# Mutating a nanobody against fungal 60S ribosomal protein L12

Target, fungal 60S ribosomal protein L12: MPPKMDPNEIKVIHLRATGGEVGASSALAPKIGPLGLSPKKVGEDIAKATGDWKGLRVTVKLTIQNRQAAVSVVPSASSLVIKALKEPPRDRKKEKNIKHTKSVPLDEIINIARTMRFKSMAKDLKGTVKEILGTAFSTGCQVDGRSPKDVSDDIESGEIEIPEE

Starting nanobody, numbered sequentially along the chain: EVKLVESGGGLVQPGGSLRLSCAASGSLSSFLIVGWYRQTPGKQRDLVADIENEAFFQYGDSVKGRFTISRDNTKNTVYLQMNSLKPEDTAVYYCYGSDYDLEDYWGQGTQVTVSS

Co-folded model of the target and the binder:
């Protein structure tokens, strides 16, 4: 009995999208229509999956298998930092009095670093945290109400300890 | 304003190599993310590679291990070294950049054709 087509073949496509928007699907239709997917349905799924990034340009990953598409956001350090400023994460209640100042808790910076480890060339989490602090500095935000450079210096000196994981 | 201009495309045989260059008219350091997308004749634009803050790298699955992205801020240039080229790498290659406000900028594209 000859083998069937491989129904488990996985195709991956990356797109730039604006968060929360059902964007123009004209670039999408030629790529996914032949795979048996509805460009309208996929566009709606993209808008839904990117709702937490409303108005931000983000990379979206489509994982296509068995005529279905899973939609996910591919994180970038900048988008995660900016998202942290807009979302009420763990301990954002401690930052209510500084909502008018652009500050992210160090614990959130560490969580972003964990998320970004897969793209990082640093040897350990500490190195990746310092890379995220560089992004925070470039975007103009503070960390625990301090300059990200000052926080990074304290990490390098050992005054602030970073978990191994 | 800031413009991105690709060069280095052309016709190459399977197994061959090409290096694409993308020159920025302004400072390349004004971009948080720089990289390459490609689009086949069917208007399929997909990620080839990008670099964020010279620290975070990403490659498309089909090019991982064969293509290498690099940036040289002193020359305002992004490079894509493409080795072991296959016919399925045939596409228009677009340089892109995302600035610190996360606005996207695109070049006009350069054609790469891999055919015997």
């Amino acid at each position: 009995m000859p083998p069937k087509m491989d129904p488990n073949e996985i195709k991956v496509i990356h797109l730039r999208a604006t968060g929360g928007e059902v964007g123009a699907s004209s670039a999408l239709a030629p790529k996914i229509g032949p795979l048996g997917l509805s460009p309208k349905k996929v566009g709606e799924d993209i808008a839904k999956a990117t709702g937490d990034w409303k108005g931000l340009r983000v990379t979206v990953k489509l994982t296509i298998q068995n005529r279905q598409a899973a939609v996910s956001v591919v994180p970038s350090a900048s988008s995660l930092v900016i998202k942290a400023l807009k979302e009420p994460p763990r301990d954002r209640k401690k930052e209510k009095n500084i909502k008018h100042t652009k500050s992210v808790p160090l614990d959130e910076i560490i969580n972003i670093a964990r998320t970004m480890r897969f793209k990082s060339m640093a040897k350990d989490l500490k190195g990746t945290v310092k890379e995220i602090l560089g992004t925070a500095f470039s975007t103009g935000c503070q960390v625990d109400g301090r300059s990200p450079k000052d926080v990074s210096d304290d990490i390098e000196s050992g005054e602030i300890e970073i978990p191994e994981e | 304003e800031v413009k991105l201009v690709e060069s280095g495309g052309g016709l190459v045989q399977p197994g061959g190599s090409l290096r694409l260059s993308c020159a920025a008219s302004g400072s390349l350091s004004s971009f948080l993310i720089v990289g390459w997308y490609r689009q086949t004749p069917g208007k399929q634009r997909d990620l080839v590679a990008d670099i964020e803050n010279e620290a975070f790298f990403q490659y498309g699955d089909s090019v991982k291990g064969r293509f290498t992205i690099s940036r040289d801020n002193t020359k305002n240039t992004v490079y894509l070294q493409m080795n072991s080229l296959k016919p399925e790498d045939t596409a228009v290659y677009y340089c892109y950049g995302s600035d610190y406000d996360l606005e996207d900028y695109w070049g006009q594209g350069t054609q790469v054709t891999v055919s015997s």

Nothing here comes from a binding experiment; every structure and outcome is a computed prediction.

## E52M

Binder E52, in CDR2, rests against target S76 and A77 and hydrogen-bonds to the A77 and S78 backbone and the S78 side chain. Can I order E52M without worrying about losing binding?

Prediction: No, binding likely drops sharply. The candidate has no reliably modelled pose, perhaps because methionine cannot replace the carboxylate's hydrogen bonds. The starting design remains the parent sequence, on which the next candidate is built.

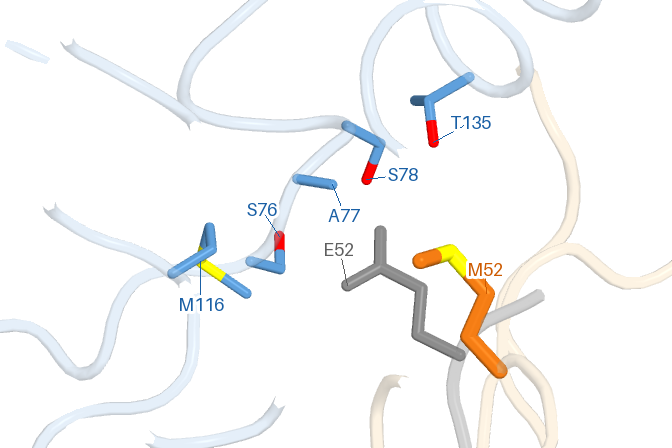
E52M overlaid on the parent's pose near target S76, A77 and S78, with the old side chain gray, the new one orange and target residues blue. Only one of the repeated predictions is pictured each time, with dashes for its possible hydrogen bonds; the text goes by what most predictions agree on, which may be fewer bonds.

## N53G

Binder N53, in CDR2, hydrogen-bonds to target T135. Would N53G make the nanobody bind any differently from the parent sequence?

Prediction: Yes, more weakly. Its placement on the target becomes uncertain. Glycine has no side chain to offer T135 and may also loosen the loop. N53 stays.

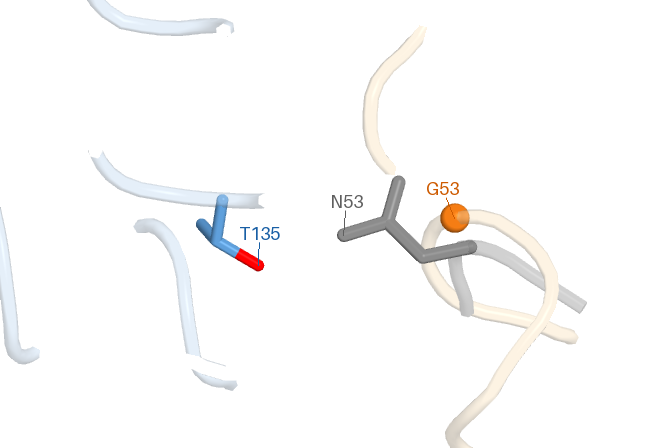
N53G beside target T135.

## D104S

Binder D104, in CDR3, forms salt bridges with target R16 and R57 and lies against R57. Does binding survive D104S intact?

Prediction: No, it weakens. No dependable complex emerges, plausibly because neutral serine cannot balance the positive charge of the arginines. The mutation is dropped.

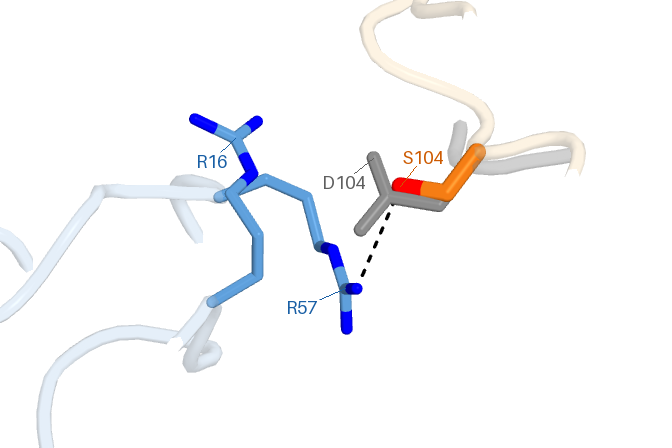
D104S with target R16 and R57.

## L102F

Binder L102, in CDR3, sits against target L56, S79 and I82. Does the L102F candidate enhance binding to the target?

Prediction: Yes, it enhances binding. F102 keeps those neighbors, reaches target S78 and makes a backbone hydrogen bond with target R57. Elsewhere, binder Y96 comes to rest on target R16. The larger ring may cover this partly hydrophobic patch more fully. L102F joins the parent sequence.

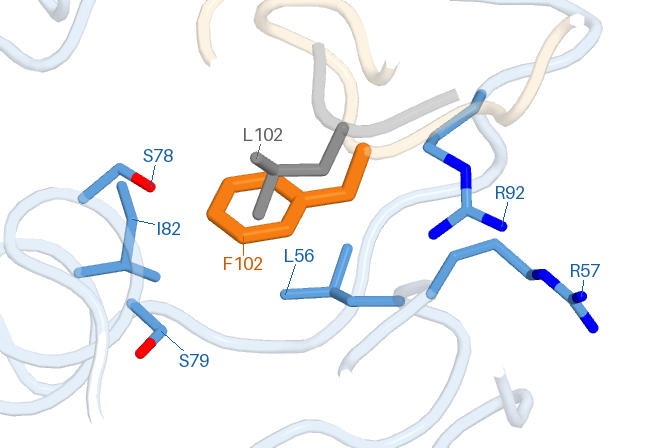
L102F among target L56, R57, S78, S79 and I82.

## F57I

Binder F57, in CDR2, touches target M121 and shares a backbone hydrogen bond with target K119. Does F57I improve complementarity at the interface?

Prediction: No, binding worsens. I57 keeps the same contacts. Binder A55 gains a backbone hydrogen bond with target M121, while binder F102 loses its bond to target R57. This trade does not clearly explain the decline, though a flat ring may suit M121 better than a branched chain. F57 stays.

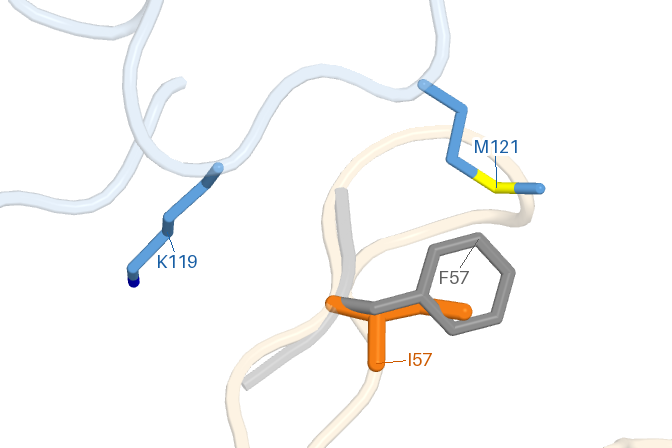
F57I next to target K119 and M121.

## A55V

Binder A55, in CDR2, lies against target E131. Should I expect A55V to boost binding?

Prediction: No, expect a steep decline. V55 still touches E131, but the backbone bond between binder F102 and target R57 disappears. The contacts hardly account for so large an effect; branched valine may strain this part of the loop. The parent sequence keeps A55.

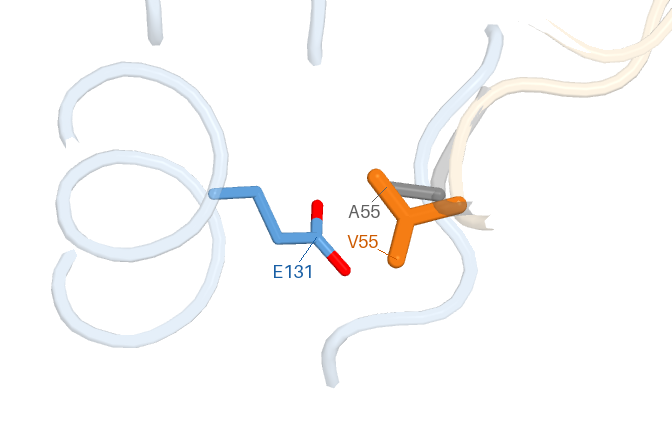
A55V beside target E131.

## F56S

Binder F56, in CDR2, nestles among target A77, M116, K119, S120, E131 and I132. Can I order F56S without risking a loss of binding?

Prediction: No, binding likely falls a long way. The candidate cannot be placed with confidence. Small, polar serine probably leaves empty the pocket that the phenyl ring fills. F56 is retained.

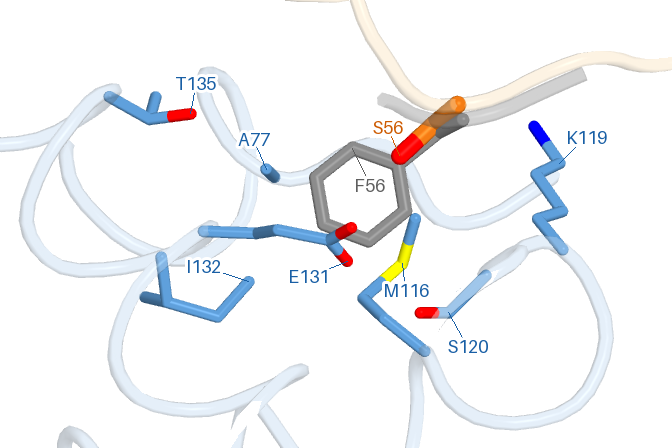
F56S overlaid on the parent's pose among target A77, M116, K119, S120, E131 and I132.

## F56Y

The same binder ring, F56, contacts nonpolar target residues including A77, M116 and I132. Would F56Y leave the nanobody binding any differently from the parent sequence?

Prediction: Yes, far more weakly. No trustworthy pose results, even though tyrosine keeps the ring. Its hydroxyl adds length and polarity, which this pocket seems to tolerate poorly. The parent sequence is unchanged.

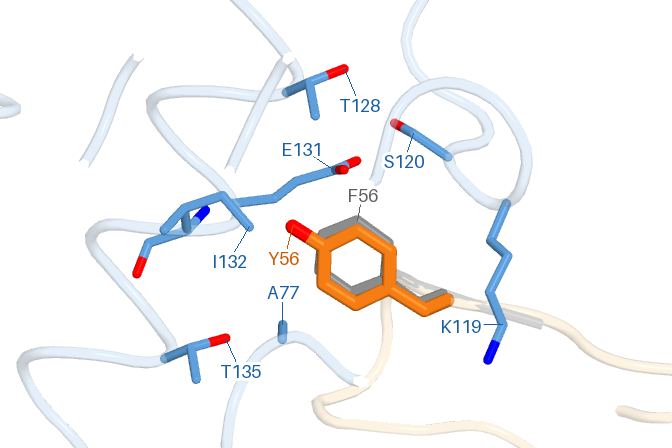
F56Y surrounded by target A77, K119, T128, E131 and I132.

## E103N

Binder E103, in CDR3, only grazes target R57. Does binding survive E103N intact?

Prediction: Yes, essentially intact. N103 makes no lasting contact with the target, which suggests that the glutamate's charge contributes little despite the nearby arginine. With no clear gain, the mutation is not carried forward.

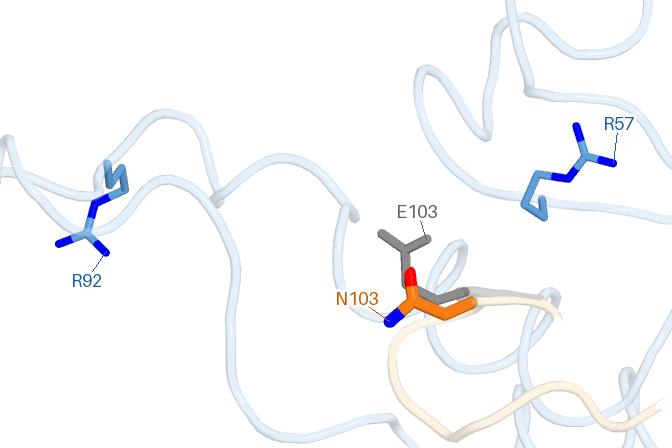
E103N near target R57 and R92.

## E52Y

Binder E52 lies against target S76 and A77, hydrogen-bonding to A77 and S78. Does the E52Y candidate enhance binding?

Prediction: No, it greatly reduces binding. As with methionine, the bound arrangement is uncertain. Tyrosine can form hydrogen bonds, but its bulky, neutral side chain is probably a poor substitute for a carboxylate held against the target backbone. E52 stays.

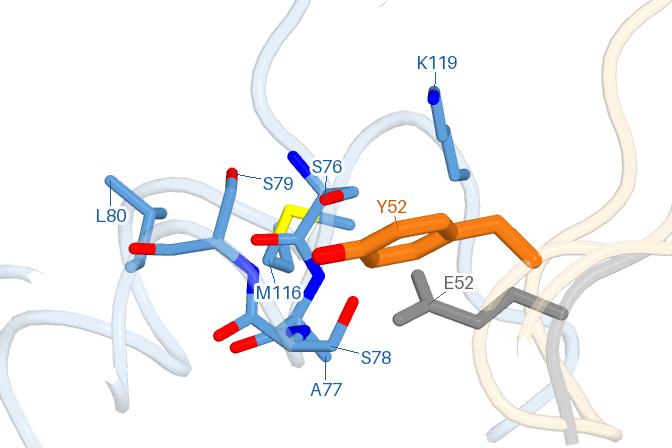
E52Y overlaid on the parent's pose near target S76, A77, S78 and M116.

## D99W

Binder D99, in CDR3, has no consistent contact with the target. Does D99W improve the fit at the interface?

Prediction: Yes, binding improves greatly. W99 has no consistent contact either, but its neighbors change theirs. Binder D101 takes over from F102 in backbone hydrogen bonding to target R57, while binder Y100 leaves target S138 and binder F102 leaves target S78.

These contacts do not explain the size of the gain. Tryptophan may act indirectly by favoring a different CDR3 shape. The parent sequence now carries D99W and L102F.

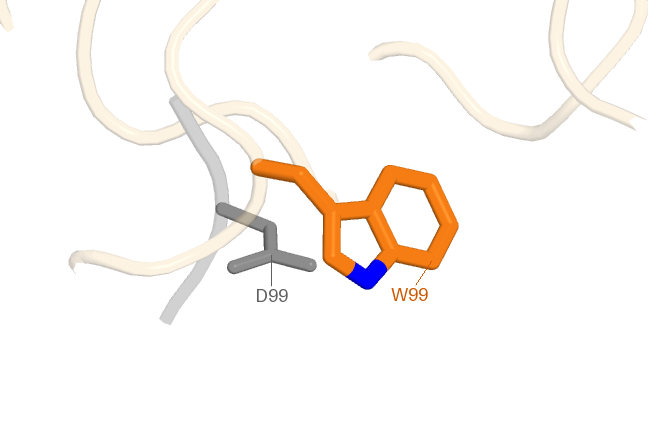
D99W, with no target residue close enough to be drawn.

## D104E

Binder D104 pairs its charge with target R16 and R57. Should I expect D104E to boost binding?

Prediction: No, expect a decline. E104 preserves the salt bridges and lies against R16 and R57, so no missing contact explains the result. The longer side chain may fit less comfortably or cost more to hold still. D104 is kept.

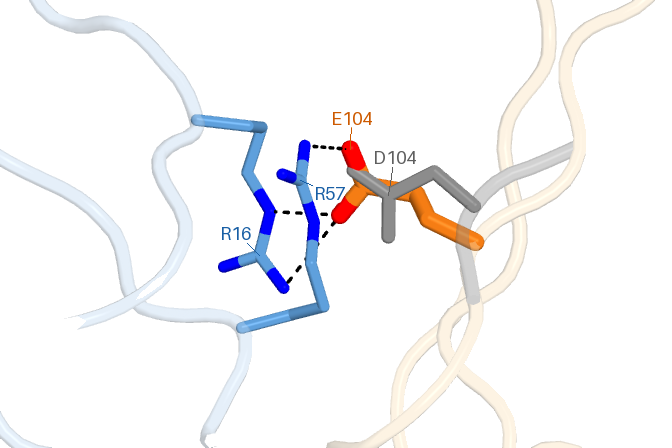
D104E with target R16 and R57.

## F56E

In the current parent sequence, binder F56 touches target A77, M116, K119, S120, T128, E131 and I132. Can I order F56E without worrying about losing binding?

Prediction: No, binding likely drops severely. No convincing pose is found. Glutamate removes the ring and would bring a charge close to nonpolar side chains and the like-charged E131, probably at considerable cost. The mutation is discarded.

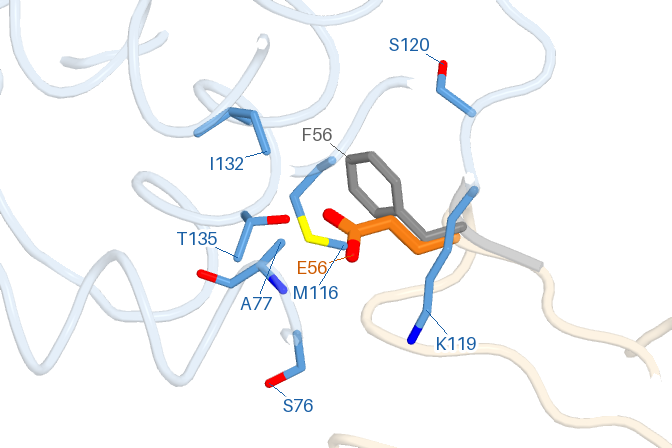
F56E overlaid on the parent's pose among target A77, M116, K119, S120 and I132.

## E103V

Binder E103 still makes only glancing contact with target R57. Would E103V make the nanobody bind any differently from the parent sequence?

Prediction: No, essentially no differently. V103 brushes R57 just as lightly. Since polar asparagine and nonpolar valine are both tolerated, this side chain appears to matter little to the interface. E103 remains.

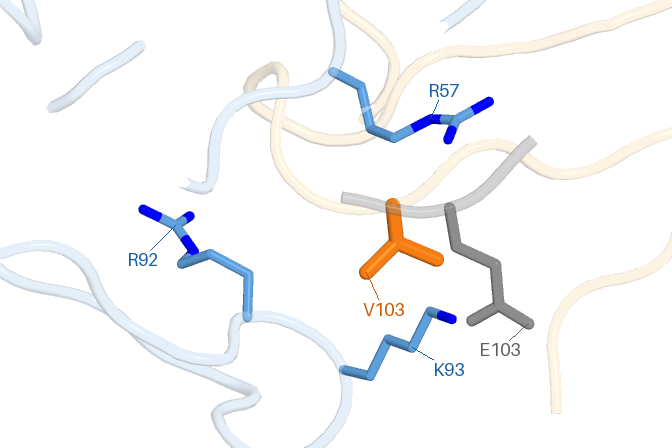
E103V near target R57, R92 and K93.

## Y96G

Binder Y96, at the base of CDR3, leans on target R16. Does binding survive Y96G intact?

Prediction: No, it weakens. G96 has no stable contact with the target, and binder W106 also loses touch with R16. The tyrosine may both cover the arginine and help keep it against the tryptophan. Y96 stays.

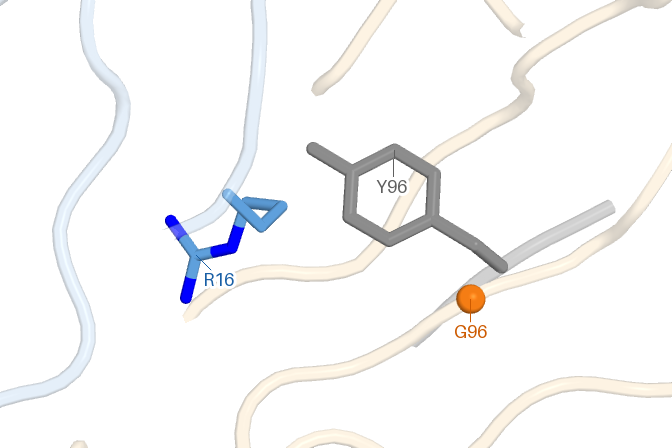
Y96G beside target R16.

## F56Y with W99 present

Binder F56 occupies the pocket around target A77, M116 and I132, now in a parent sequence that includes W99. Does the F56Y candidate enhance binding in this setting?

Prediction: No, it reduces binding. This time the ring is modelled in the pocket, where Y56 hydrogen-bonds to the backbone of target E131 and I132 but loses contact with S120 and T128. Binder W99 also meets target K96. The new bonds apparently do not repay the cost of accommodating a hydroxyl. F56 is retained.

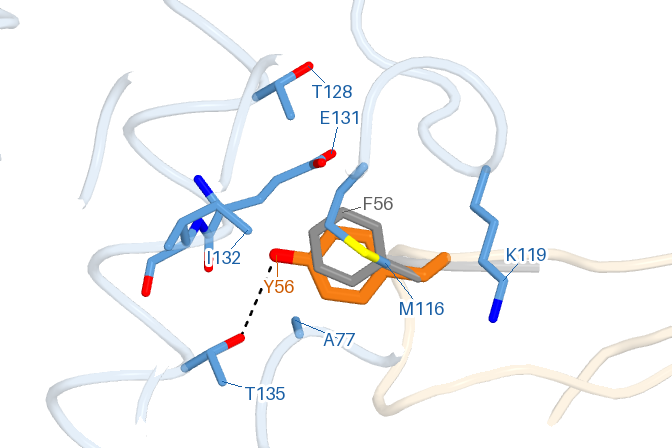
F56Y among target A77, M116, K119, E131 and I132.

## D104S with W99 and F102 present

Binder D104 still forms salt bridges with target R16 and R57, with W99 and F102 now in its loop. Does D104S improve complementarity here?

Prediction: No, binding worsens sharply. S104 only skims the arginines, and binder W106 loses contact with R16. Together with D104E, this suggests that the site favors both a negative charge and aspartate's short reach. D104 stays.

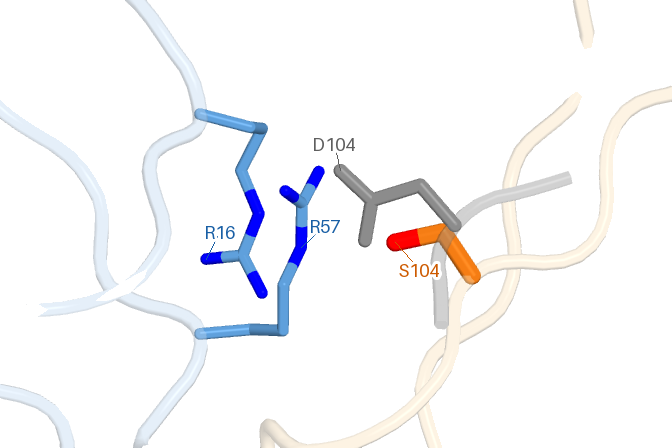
D104S beside target R16 and R57.

## Q58Y

Binder Q58, in CDR2, rests against target K119. Should I expect Q58Y to boost binding?

Prediction: Yes, a boost is likely. Y58 stays against K119, extends to target H14, V74 and F118, and hydrogen-bonds to H14. Tyrosine seems to suit this mixed surface, offering a ring to the nonpolar residues and a hydroxyl to the histidine. Q58Y is carried forward.

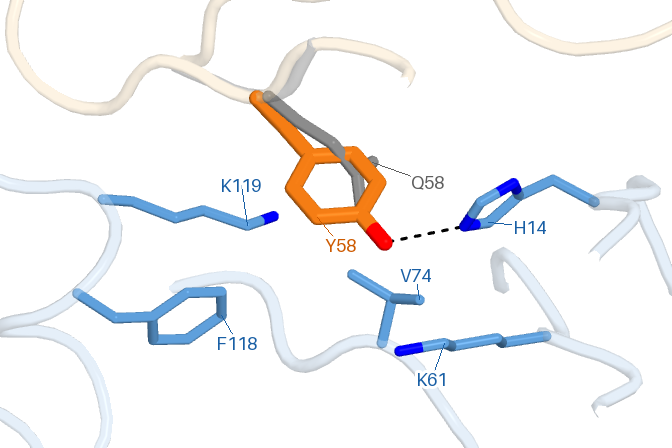
Q58Y among target H14, K61, V74, F118 and K119.

## The design with Q58Y, D99W and L102F

The best design overall combines Q58Y, D99W and L102F. It is predicted to bind far better than the starting nanobody, and its interface is modelled with confidence.

Final sequence: EVKLVESGGGLVQPGGSLRLSCAASGSLSSFLIVGWYRQTPGKQRDLVADIENEAFFYYGDSVKGRFTISRDNTKNTVYLQMNSLKPEDTAVYYCYGSWYDFEDYWGQGTQVTVSS

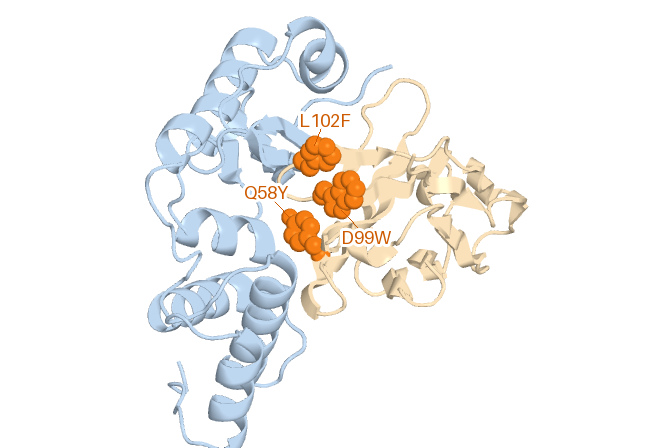
The whole final complex, with the target pale blue, the binder pale orange and the side chains changed by Q58Y, D99W and L102F as orange spheres.

## What this target wants from a binder

In CDR2, the predictions favor glutamate at binder position 52 to hydrogen-bond with target A77 and S78, and phenylalanine at 56 to fill the pocket around target M116 and I132. They also favor phenylalanine at 57 against target M121, and tyrosine at 58 to reach target H14, V74 and F118. Asparagine is preferred to glycine at 53, and alanine to valine at 55.

Around target R16 and R57, the predictions favor aspartate at binder position 104, with the ring of binder Y96 against R16. Binder Y37, S98 and W106 also meet R16 in the final model, and binder framework residues Q44, D46 and L47 cover the patch formed by target I13, H14 and K31, but no candidate tests these positions.

Elsewhere in CDR3, tryptophan at 99 and phenylalanine at 102 each improve predicted binding. Neither is among the final model's steady contacts, so their value may lie partly in shaping the loop. Position 103 tolerates both replacements tried.

The predictions argue against trading E52 for a large neutral residue, replacing F56 with something small, charged or hydroxyl-bearing, removing the rings at 57 or 96, and neutralizing or lengthening D104.